Mutational analysis of a minibinder against a GNAT family N-acetyltransferase

The target was a GNAT family N-acetyltransferase from Actinomycetota, possibly a single domain of the protein.

Target sequence: MNGLAPLPEITVRPQETDDGERLRRLFDRLSPETVYRRFFTLFPAPPPSVLRHLGAVDHCDHEGLVALEGDEIVAVARWDRPGEGGPRAAELSILVEDAWQHRGLGRALMGLLVAEAARRRVTSLSAVILTENRPARRLATSLGPPTSVEMDGPVTHLTFALASS

Starting binder sequence: MKKITEEEIEELKSMDLPEQFERIKELIQEKGFDEDDVYIKKMKFESGGSDKAFERALKVYNRYRR

Structure prediction before any mutation:
Amino acid sequence: MNGLAPLPEITVRPQETDDGERLRRLFDRLSPETVYRRFFTLFPAPPPSVLRHLGAVDHCDHEGLVALEGDEIVAVARWDRPGEGGPRAAELSILVEDAWQHRGLGRALMGLLVAEAARRRVTSLSAVILTENRPARRLATSLGPPTSVEMDGPVTHLTFALASS
Amino acid sequence: MKKITEEEIEELKSMDLPEQFERIKELIQEKGFDEDDVYIKKMKFESGGSDKAFERALKVYNRYRR
């Protein structure tokens, strides 16, 4: 998966285990608001658990797609199994650098990641977002209507059924 | 370490997220407030008295804290 037609300066590829430094540089460029929206932490330094999560890929149960401008990762989408709801469920997460937000990049990465999850026989995706994060909610619901929406105060849990490929 | 009050939480909620980040940083790093106290009480306030909502939100909050 190279090149992203609506954003020709952006290339897309699977995340690799040697992307750790690129991901750290991405994190350093994020606004505090973007960090909070993605990781639910109000301080900018990534805890070790964040770095372990972002760096862990096996291309089976833990998959990431990265969007690059030149040598810099500017967005990453991941799914991780098992998610809530059983062994064919995965949790979706998407992170887009502030300068690249609202340009369709998140939607494009999500579409590619979902297609790969379906090929791997994932039957449902879940997402956890801040309840007040309307752009994230709109992005998630672009997958179609959720099969469940659970609002738990500051966070909302969404689940979507995937069609078989 | 200092504990945040409900009035101080109300003040935080009136700010946009960048302002909240700067204010919380000031409270913890300069004013001696307990970081976990601030986050937990803010989350409890936002959960509107629902124990179920608070517990689920707390699980999400703790996911990336270590």

All structures and binding effects described here were computed rather than measured, and experiments might show otherwise.

The first variant was M43->Q/V60->L. In the starting binder, M43 on helix 3 rested against target P154, and V60 on helix 4 against target F40, V128 and V155. The mutations were predicted to make the binder less sticky toward the target. No reliable pose emerged, so either a polar amide beside the proline or a longer side chain at position 60 could have been responsible.

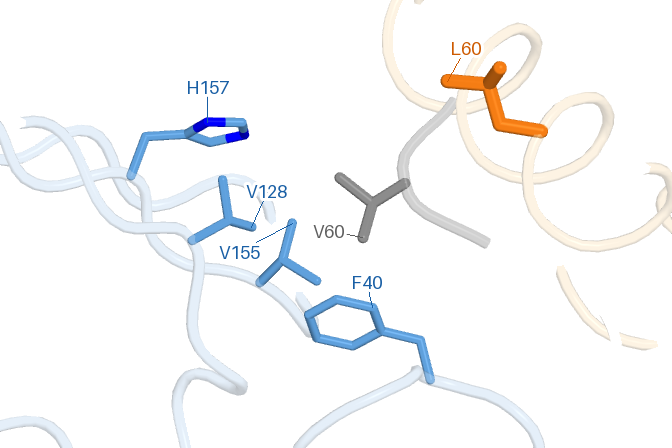
V60->L laid onto the starting pose near target F40, V128, V155 and H157, with the old side chain gray, the new one orange and target residues blue. In every panel, a dashed line is a polar contact in that particular model; the text follows the consensus of the predictions, so the two can differ.

Y39->F/M43->I altered two helix 3 residues that touched target L42 and P154, respectively. This form was predicted to grip the target more tightly and became the parent sequence. Binder F39 lay against target Y36, and I43 kept the P154 contact. Binder L17 gained target R37, L130 and N133, while A57 lost P154. Both mutations plausibly suited these largely nonpolar surfaces, but their contributions could not be separated.

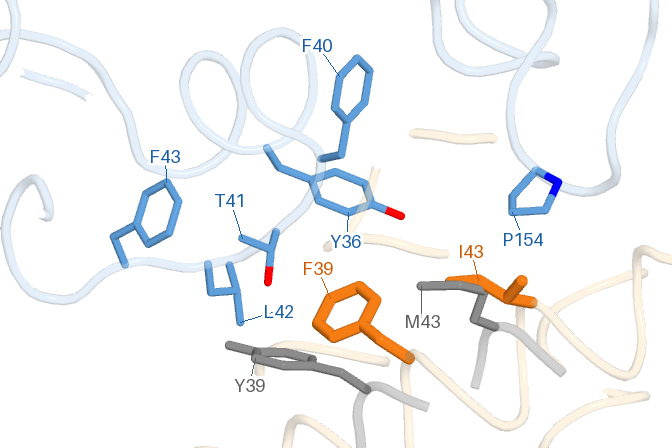
Y39->F/M43->I with target Y36, F40, T41, L42, F43 and P154.

F21->M replaced a helix 2 ring that sat against target P32, E33, Y36 and L42. The prediction was a large enhancement of binding, and the mutation joined the parent sequence. M21 kept the same partners. Binder I24 and F39 gained target L42, and L17 moved from target L130, E132 and N133 toward E33. Flexible methionine may have fitted this patch better than a rigid ring, letting its neighbors settle.

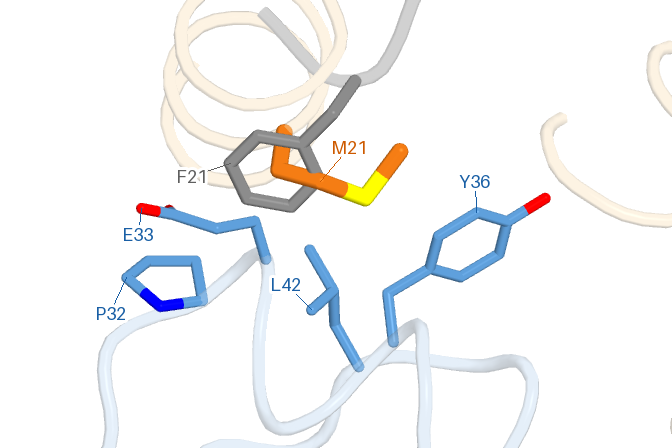
F21->M with target P32, E33, Y36 and L42.

In L17->I/A57->M, the original helix 2 leucine touched target E33, Y36 and R37, and the helix 4 alanine touched target P154. The modelled binder became less sticky. Its pose shifted, with I17 against target P32, E33, Y36 and L42, and M57 against F40 and V155. Binder M21 lost target E33 and Y36, and binder E35 lost its hydrogen bond to target T41. The new contacts apparently did not repay the displaced ones.

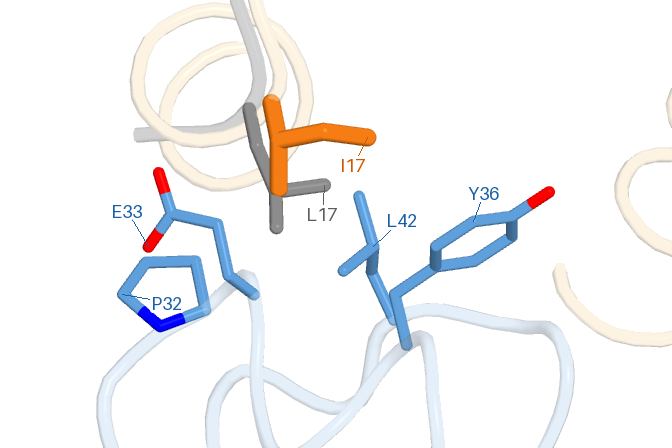
L17->I near target P32, E33, Y36 and L42, with the parent laid onto the variant's pose.

K42->I changed a helix 3 lysine that hydrogen-bonded to target Y36. The resulting form was expected to grip far less tightly. It could not be placed on the target with confidence. Isoleucine has neither the reach nor the amino group of lysine, suggesting that this polar link mattered.

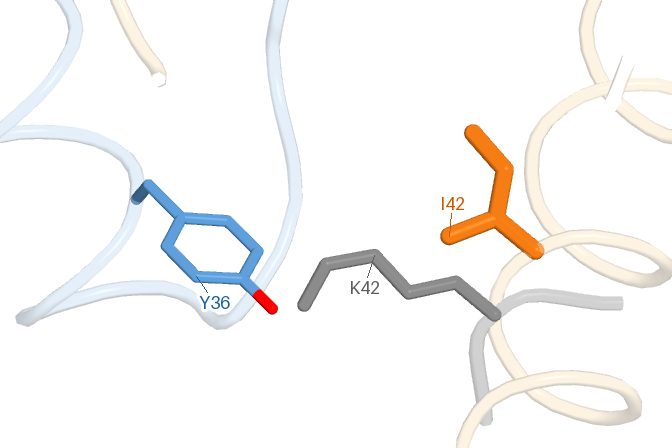
K42->I with target Y36.

L17->I/Y64->L combined mutations on helices 2 and 4. Binder L17 touched target E33, Y36 and R37, while Y64 hydrogen-bonded to target R38, made a backbone hydrogen bond to S49 and lay against F39, V50 and H53. Predicted binding was greatly reduced. I17 exchanged target R37 for E132, and L64 touched only target F39 and F40. Binder Y61 gained target F40, but I43 lost P154. The missing tyrosine interactions probably contributed.

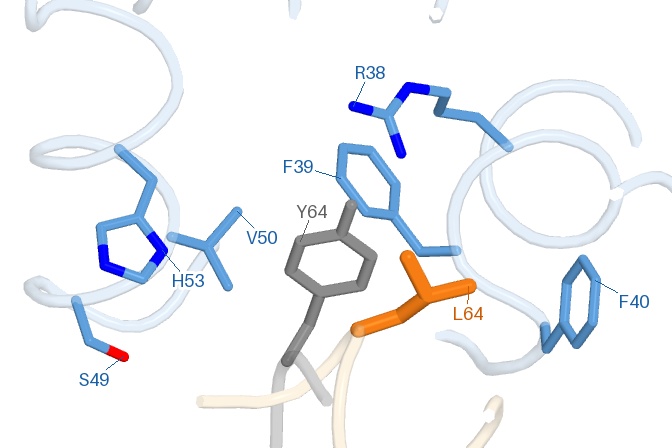
Y64->L with target R38, F39, F40, S49, V50 and H53.

V60->I/Y61->V affected adjacent helix 4 residues, the valine contacting target F40, V128 and V155 and the tyrosine target T41. The pair rendered the binder much less sticky in the prediction. No dependable pose was found. As with leucine earlier, a larger residue at position 60 may have crowded the site, although both variants carried a second mutation.

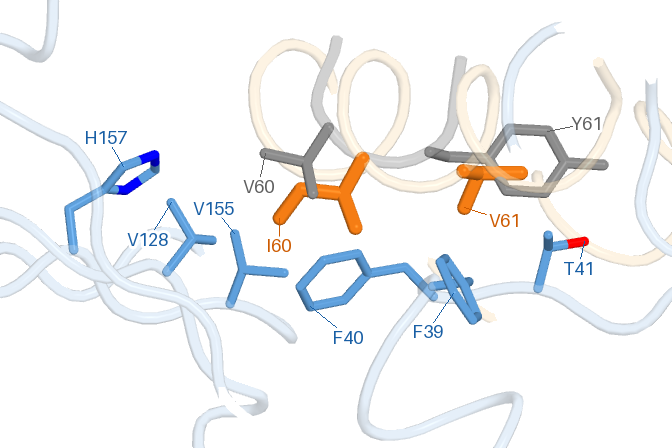
V60->I/Y61->V laid onto the parent's pose near target F39, F40, T41, V128, V155 and H157.

Y64->L was then made alone, changing the binder residue that engaged target R38, F39, S49, V50 and H53. This form had a looser predicted grip. L64 again reached only target F39 and F40 and made neither hydrogen bond, suggesting that the site needed the ring and hydroxyl of tyrosine. The loss was smaller than with L17->I/Y64->L, so L17->I probably added a cost in that pair.

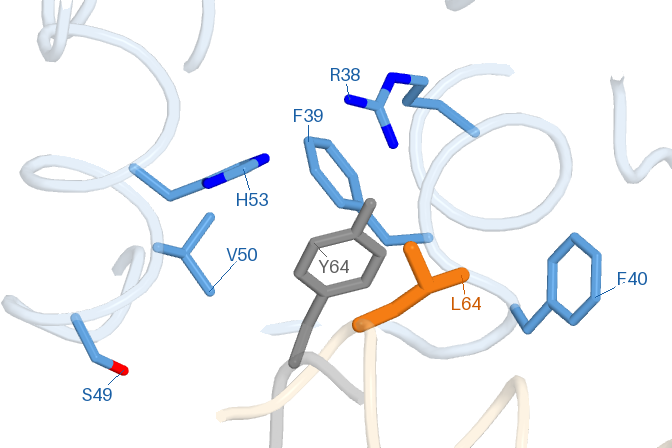
Y64->L as a single mutation, with target R38, F39, F40, S49, V50 and H53.

R65->M replaced an arginine in the binder's C-terminal loop that only grazed target T41 and S49. The mutation was predicted to reduce binding sharply. M65 made no lasting contact with the target, but losing such marginal contacts did not explain so large an effect.

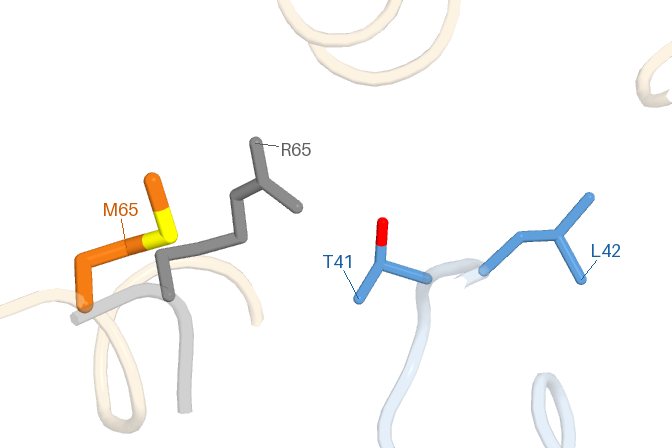
R65->M with target T41 and L42.

S50->N changed a binder loop residue that had no persistent target contact. It left the binder about as sticky as before in the model, and the parent sequence was kept. N50 also stayed clear of the target, consistent with a neutral exchange of small polar residues outside the interface.

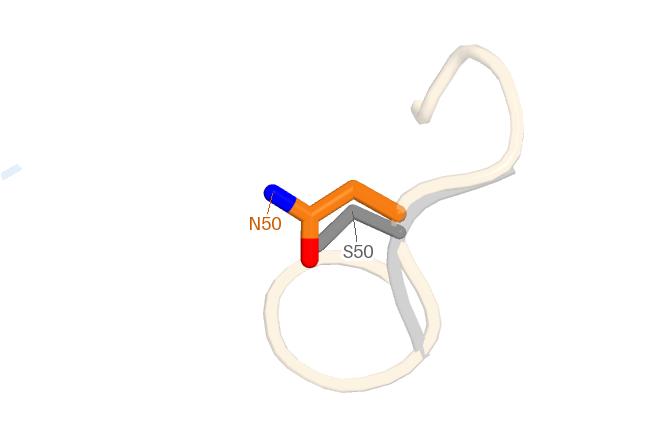
S50->N, with no target residue near enough to be drawn.

In E35->D/A53->V, the helix 3 glutamate hydrogen-bonded to target T41, and the helix 4 alanine sat against target D152. The computed grip of this form was far weaker. Its pose was uncertain. The shorter aspartate may have fallen short of T41, or branched valine may have crowded D152; the variant did not distinguish these possibilities.

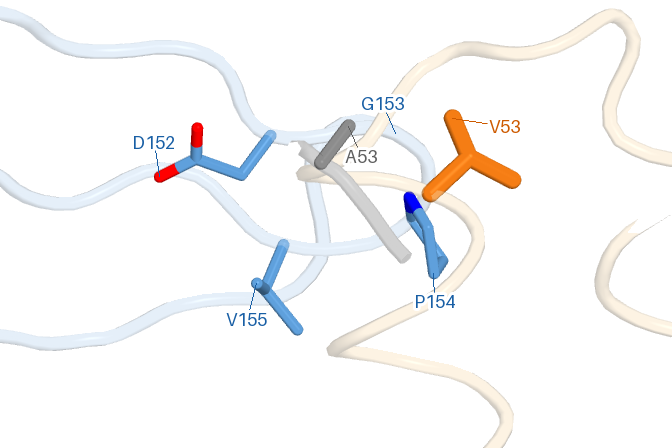
A53->V laid onto the parent's pose near target D152, G153, P154 and V155.

E46->N altered a helix 3 glutamate that leaned on target P154. A large reduction in binding was predicted. The variant had no well-defined pose. Asparagine is shorter, uncharged and less favorable in helices, so it may have lost the proline contact or unsettled the helix.

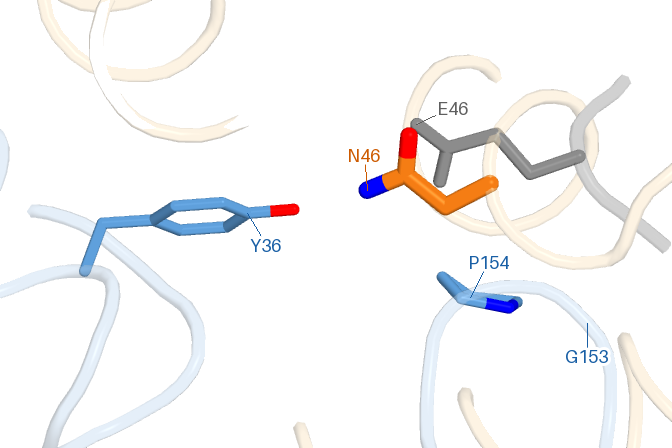
E46->N laid onto the parent's pose near target Y36, G153 and P154.

I24->E/R66->E changed a helix 2 residue touching target L42 and the binder's terminal residue, which formed backbone hydrogen bonds with target S49. The pair was expected to make the binder far less sticky. E24 still met L42, placing a charge against a nonpolar side chain, and E66 only brushed target P47, P48 and S49. Binder Y61 gained target Y36 and F40, but E35 lost its bond to T41, and binder F39 lost Y36 and T41. Either glutamate could have caused the disruption.

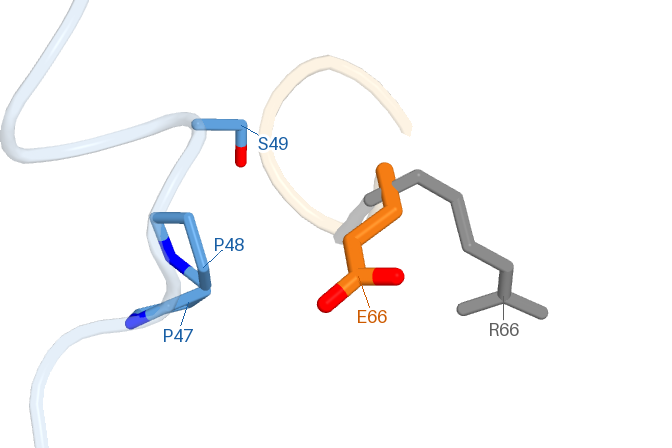
R66->E with target P47, P48 and S49.

A57->V/Y61->W involved helix 4 residues that contacted target P154 and T41, respectively. This form was modelled as gripping much less tightly. No trustworthy pose was obtained. Both replacements added bulk to the same helix face, which may have kept it from seating against the target.

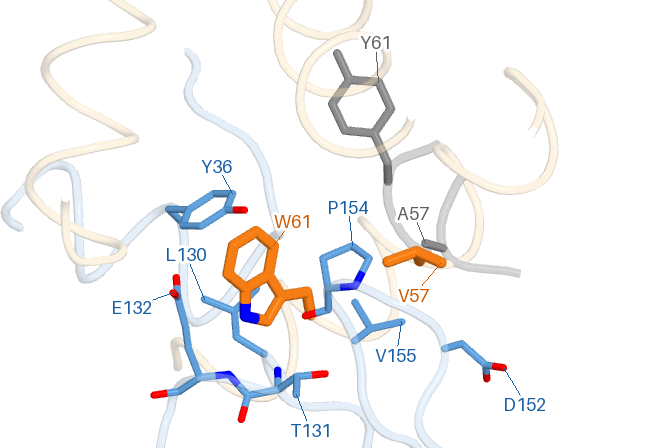
A57->V/Y61->W laid onto the parent's pose near target Y36, L130, T131, E132, D152, P154 and V155.

In F39->D/Y64->L, binder F39 had covered target Y36, T41 and L42, and Y64 had occupied the site around target R38, F39 and H53. Predicted binding fell steeply. The variant lacked a reliable pose, whereas Y64->L alone had retained one and cost less. The charged aspartate therefore probably did further harm on a patch suited to an aromatic ring.

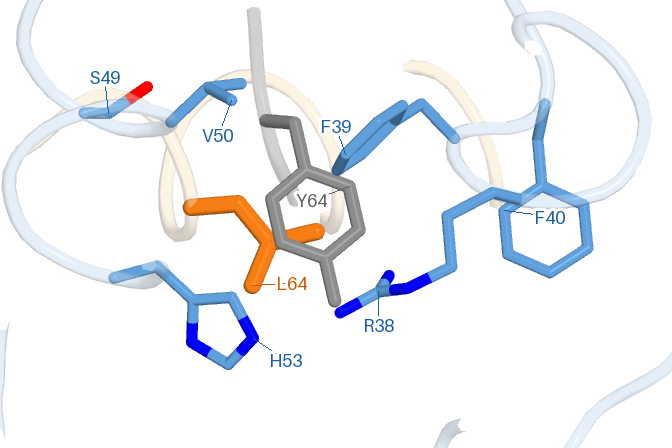
Y64->L laid onto the parent's pose near target R38, F39, F40, S49, V50 and H53.

K52->R replaced a helix 4 lysine that made no regular contact with the target. The modelled binder was about as sticky as its parent, and the mutation was not carried forward. R52 formed salt bridges with target E150 and D152. Binder R56 already paired with both, which may explain why another positive charge added little.

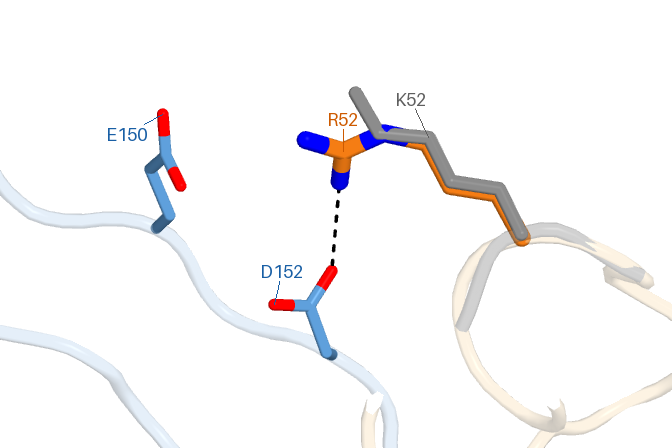
K52->R with target E150 and D152.

M21->V/F39->E changed two binder residues that shared target Y36 and L42, with M21 also touching P32 and E33, and F39 touching T41. The predicted grip of this form was much looser. Its placement on the target was unresolved. Valine may have been too short, and glutamate, like aspartate before it, probably suited this nonpolar patch poorly, but neither was tested alone.

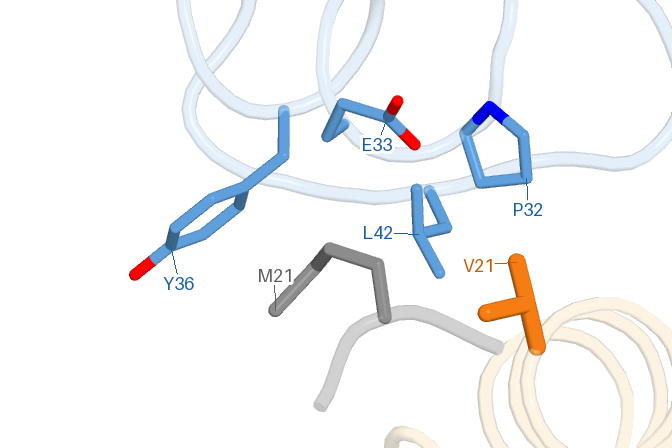
M21->V laid onto the parent's pose near target P32, E33, Y36 and L42.

A57->M alone changed the helix 4 alanine beside target P154. It was predicted to reduce binding. M57 reached target F40 and V155, and the pose shifted: binder L17 lost target R37, while P18 and M21 lost E33, although helix 2 gained other contacts. This resembled L17->I/A57->M, suggesting that the bulk of methionine was enough to displace the binder in both.

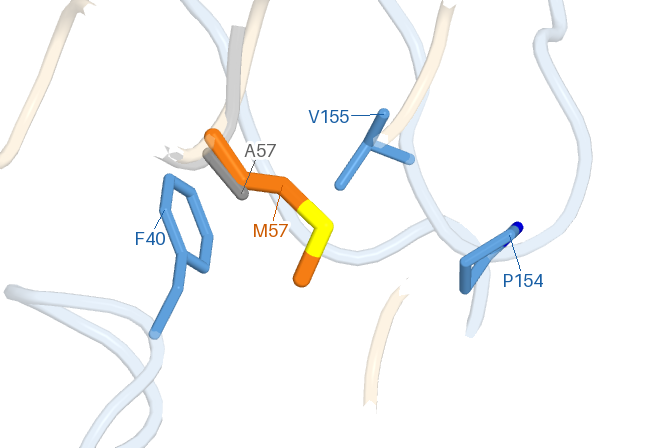
A57->M near target F40, P154 and V155, with the parent laid onto the variant's pose.

R65->K exchanged the binder loop arginine that lightly touched target T41 and S49 for another basic residue. The binder became far less sticky in the prediction. K65 still grazed T41, and the contacts again offered little explanation. Because lysine and methionine both fared poorly, positive charge alone did not appear to account for the preference for arginine.

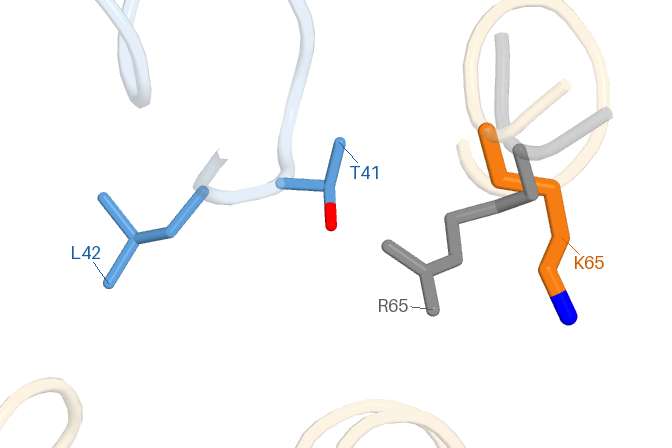
R65->K with target T41 and L42.

The best design overall carried F21->M/Y39->F/M43->I. It had a confidently modelled interface and was predicted to bind far better than the starting binder.

Final binder sequence: MKKITEEEIEELKSMDLPEQMERIKELIQEKGFDEDDVFIKKIKFESGGSDKAFERALKVYNRYRR

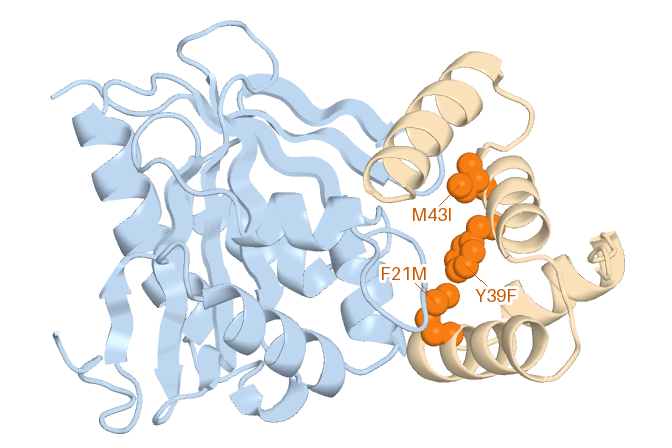
The whole final complex, with the target pale blue, the binder pale orange and the side chains that differ from the start as orange spheres.

The predictions favored nonpolar coverage of the target surface around P32, Y36 and L42, supplied by binder L17, M21, I24 and F39. Flexible methionine in place of phenylalanine at position 21 gave the clearest gain. Against target P154 they favored binder I43, introduced together with F39, along with glutamate at 46 and a small alanine at 57. Valine at binder position 60 fitted target F40, V128 and V155, and tyrosine at 64 provided both packing and hydrogen bonding around target R38, F39 and H53.

The favored design also kept polar links from binder K42 to target Y36, from E35 to T41 and from the R66 backbone to S49, and retained R65 for reasons that remained unclear. Salt bridges from binder R56 to target E150 and D152, and from R63 to E91, were present but untested, and an extra arginine at 52 brought no clear benefit. The predictions argued against methionine at binder position 57, leucine at 64 and the tested replacements of K42, E46 and R65. With less certainty, because the mutations came in pairs, they also disfavored acidic residues at 24, 39 and 66, and larger side chains at 53, 60 and 61.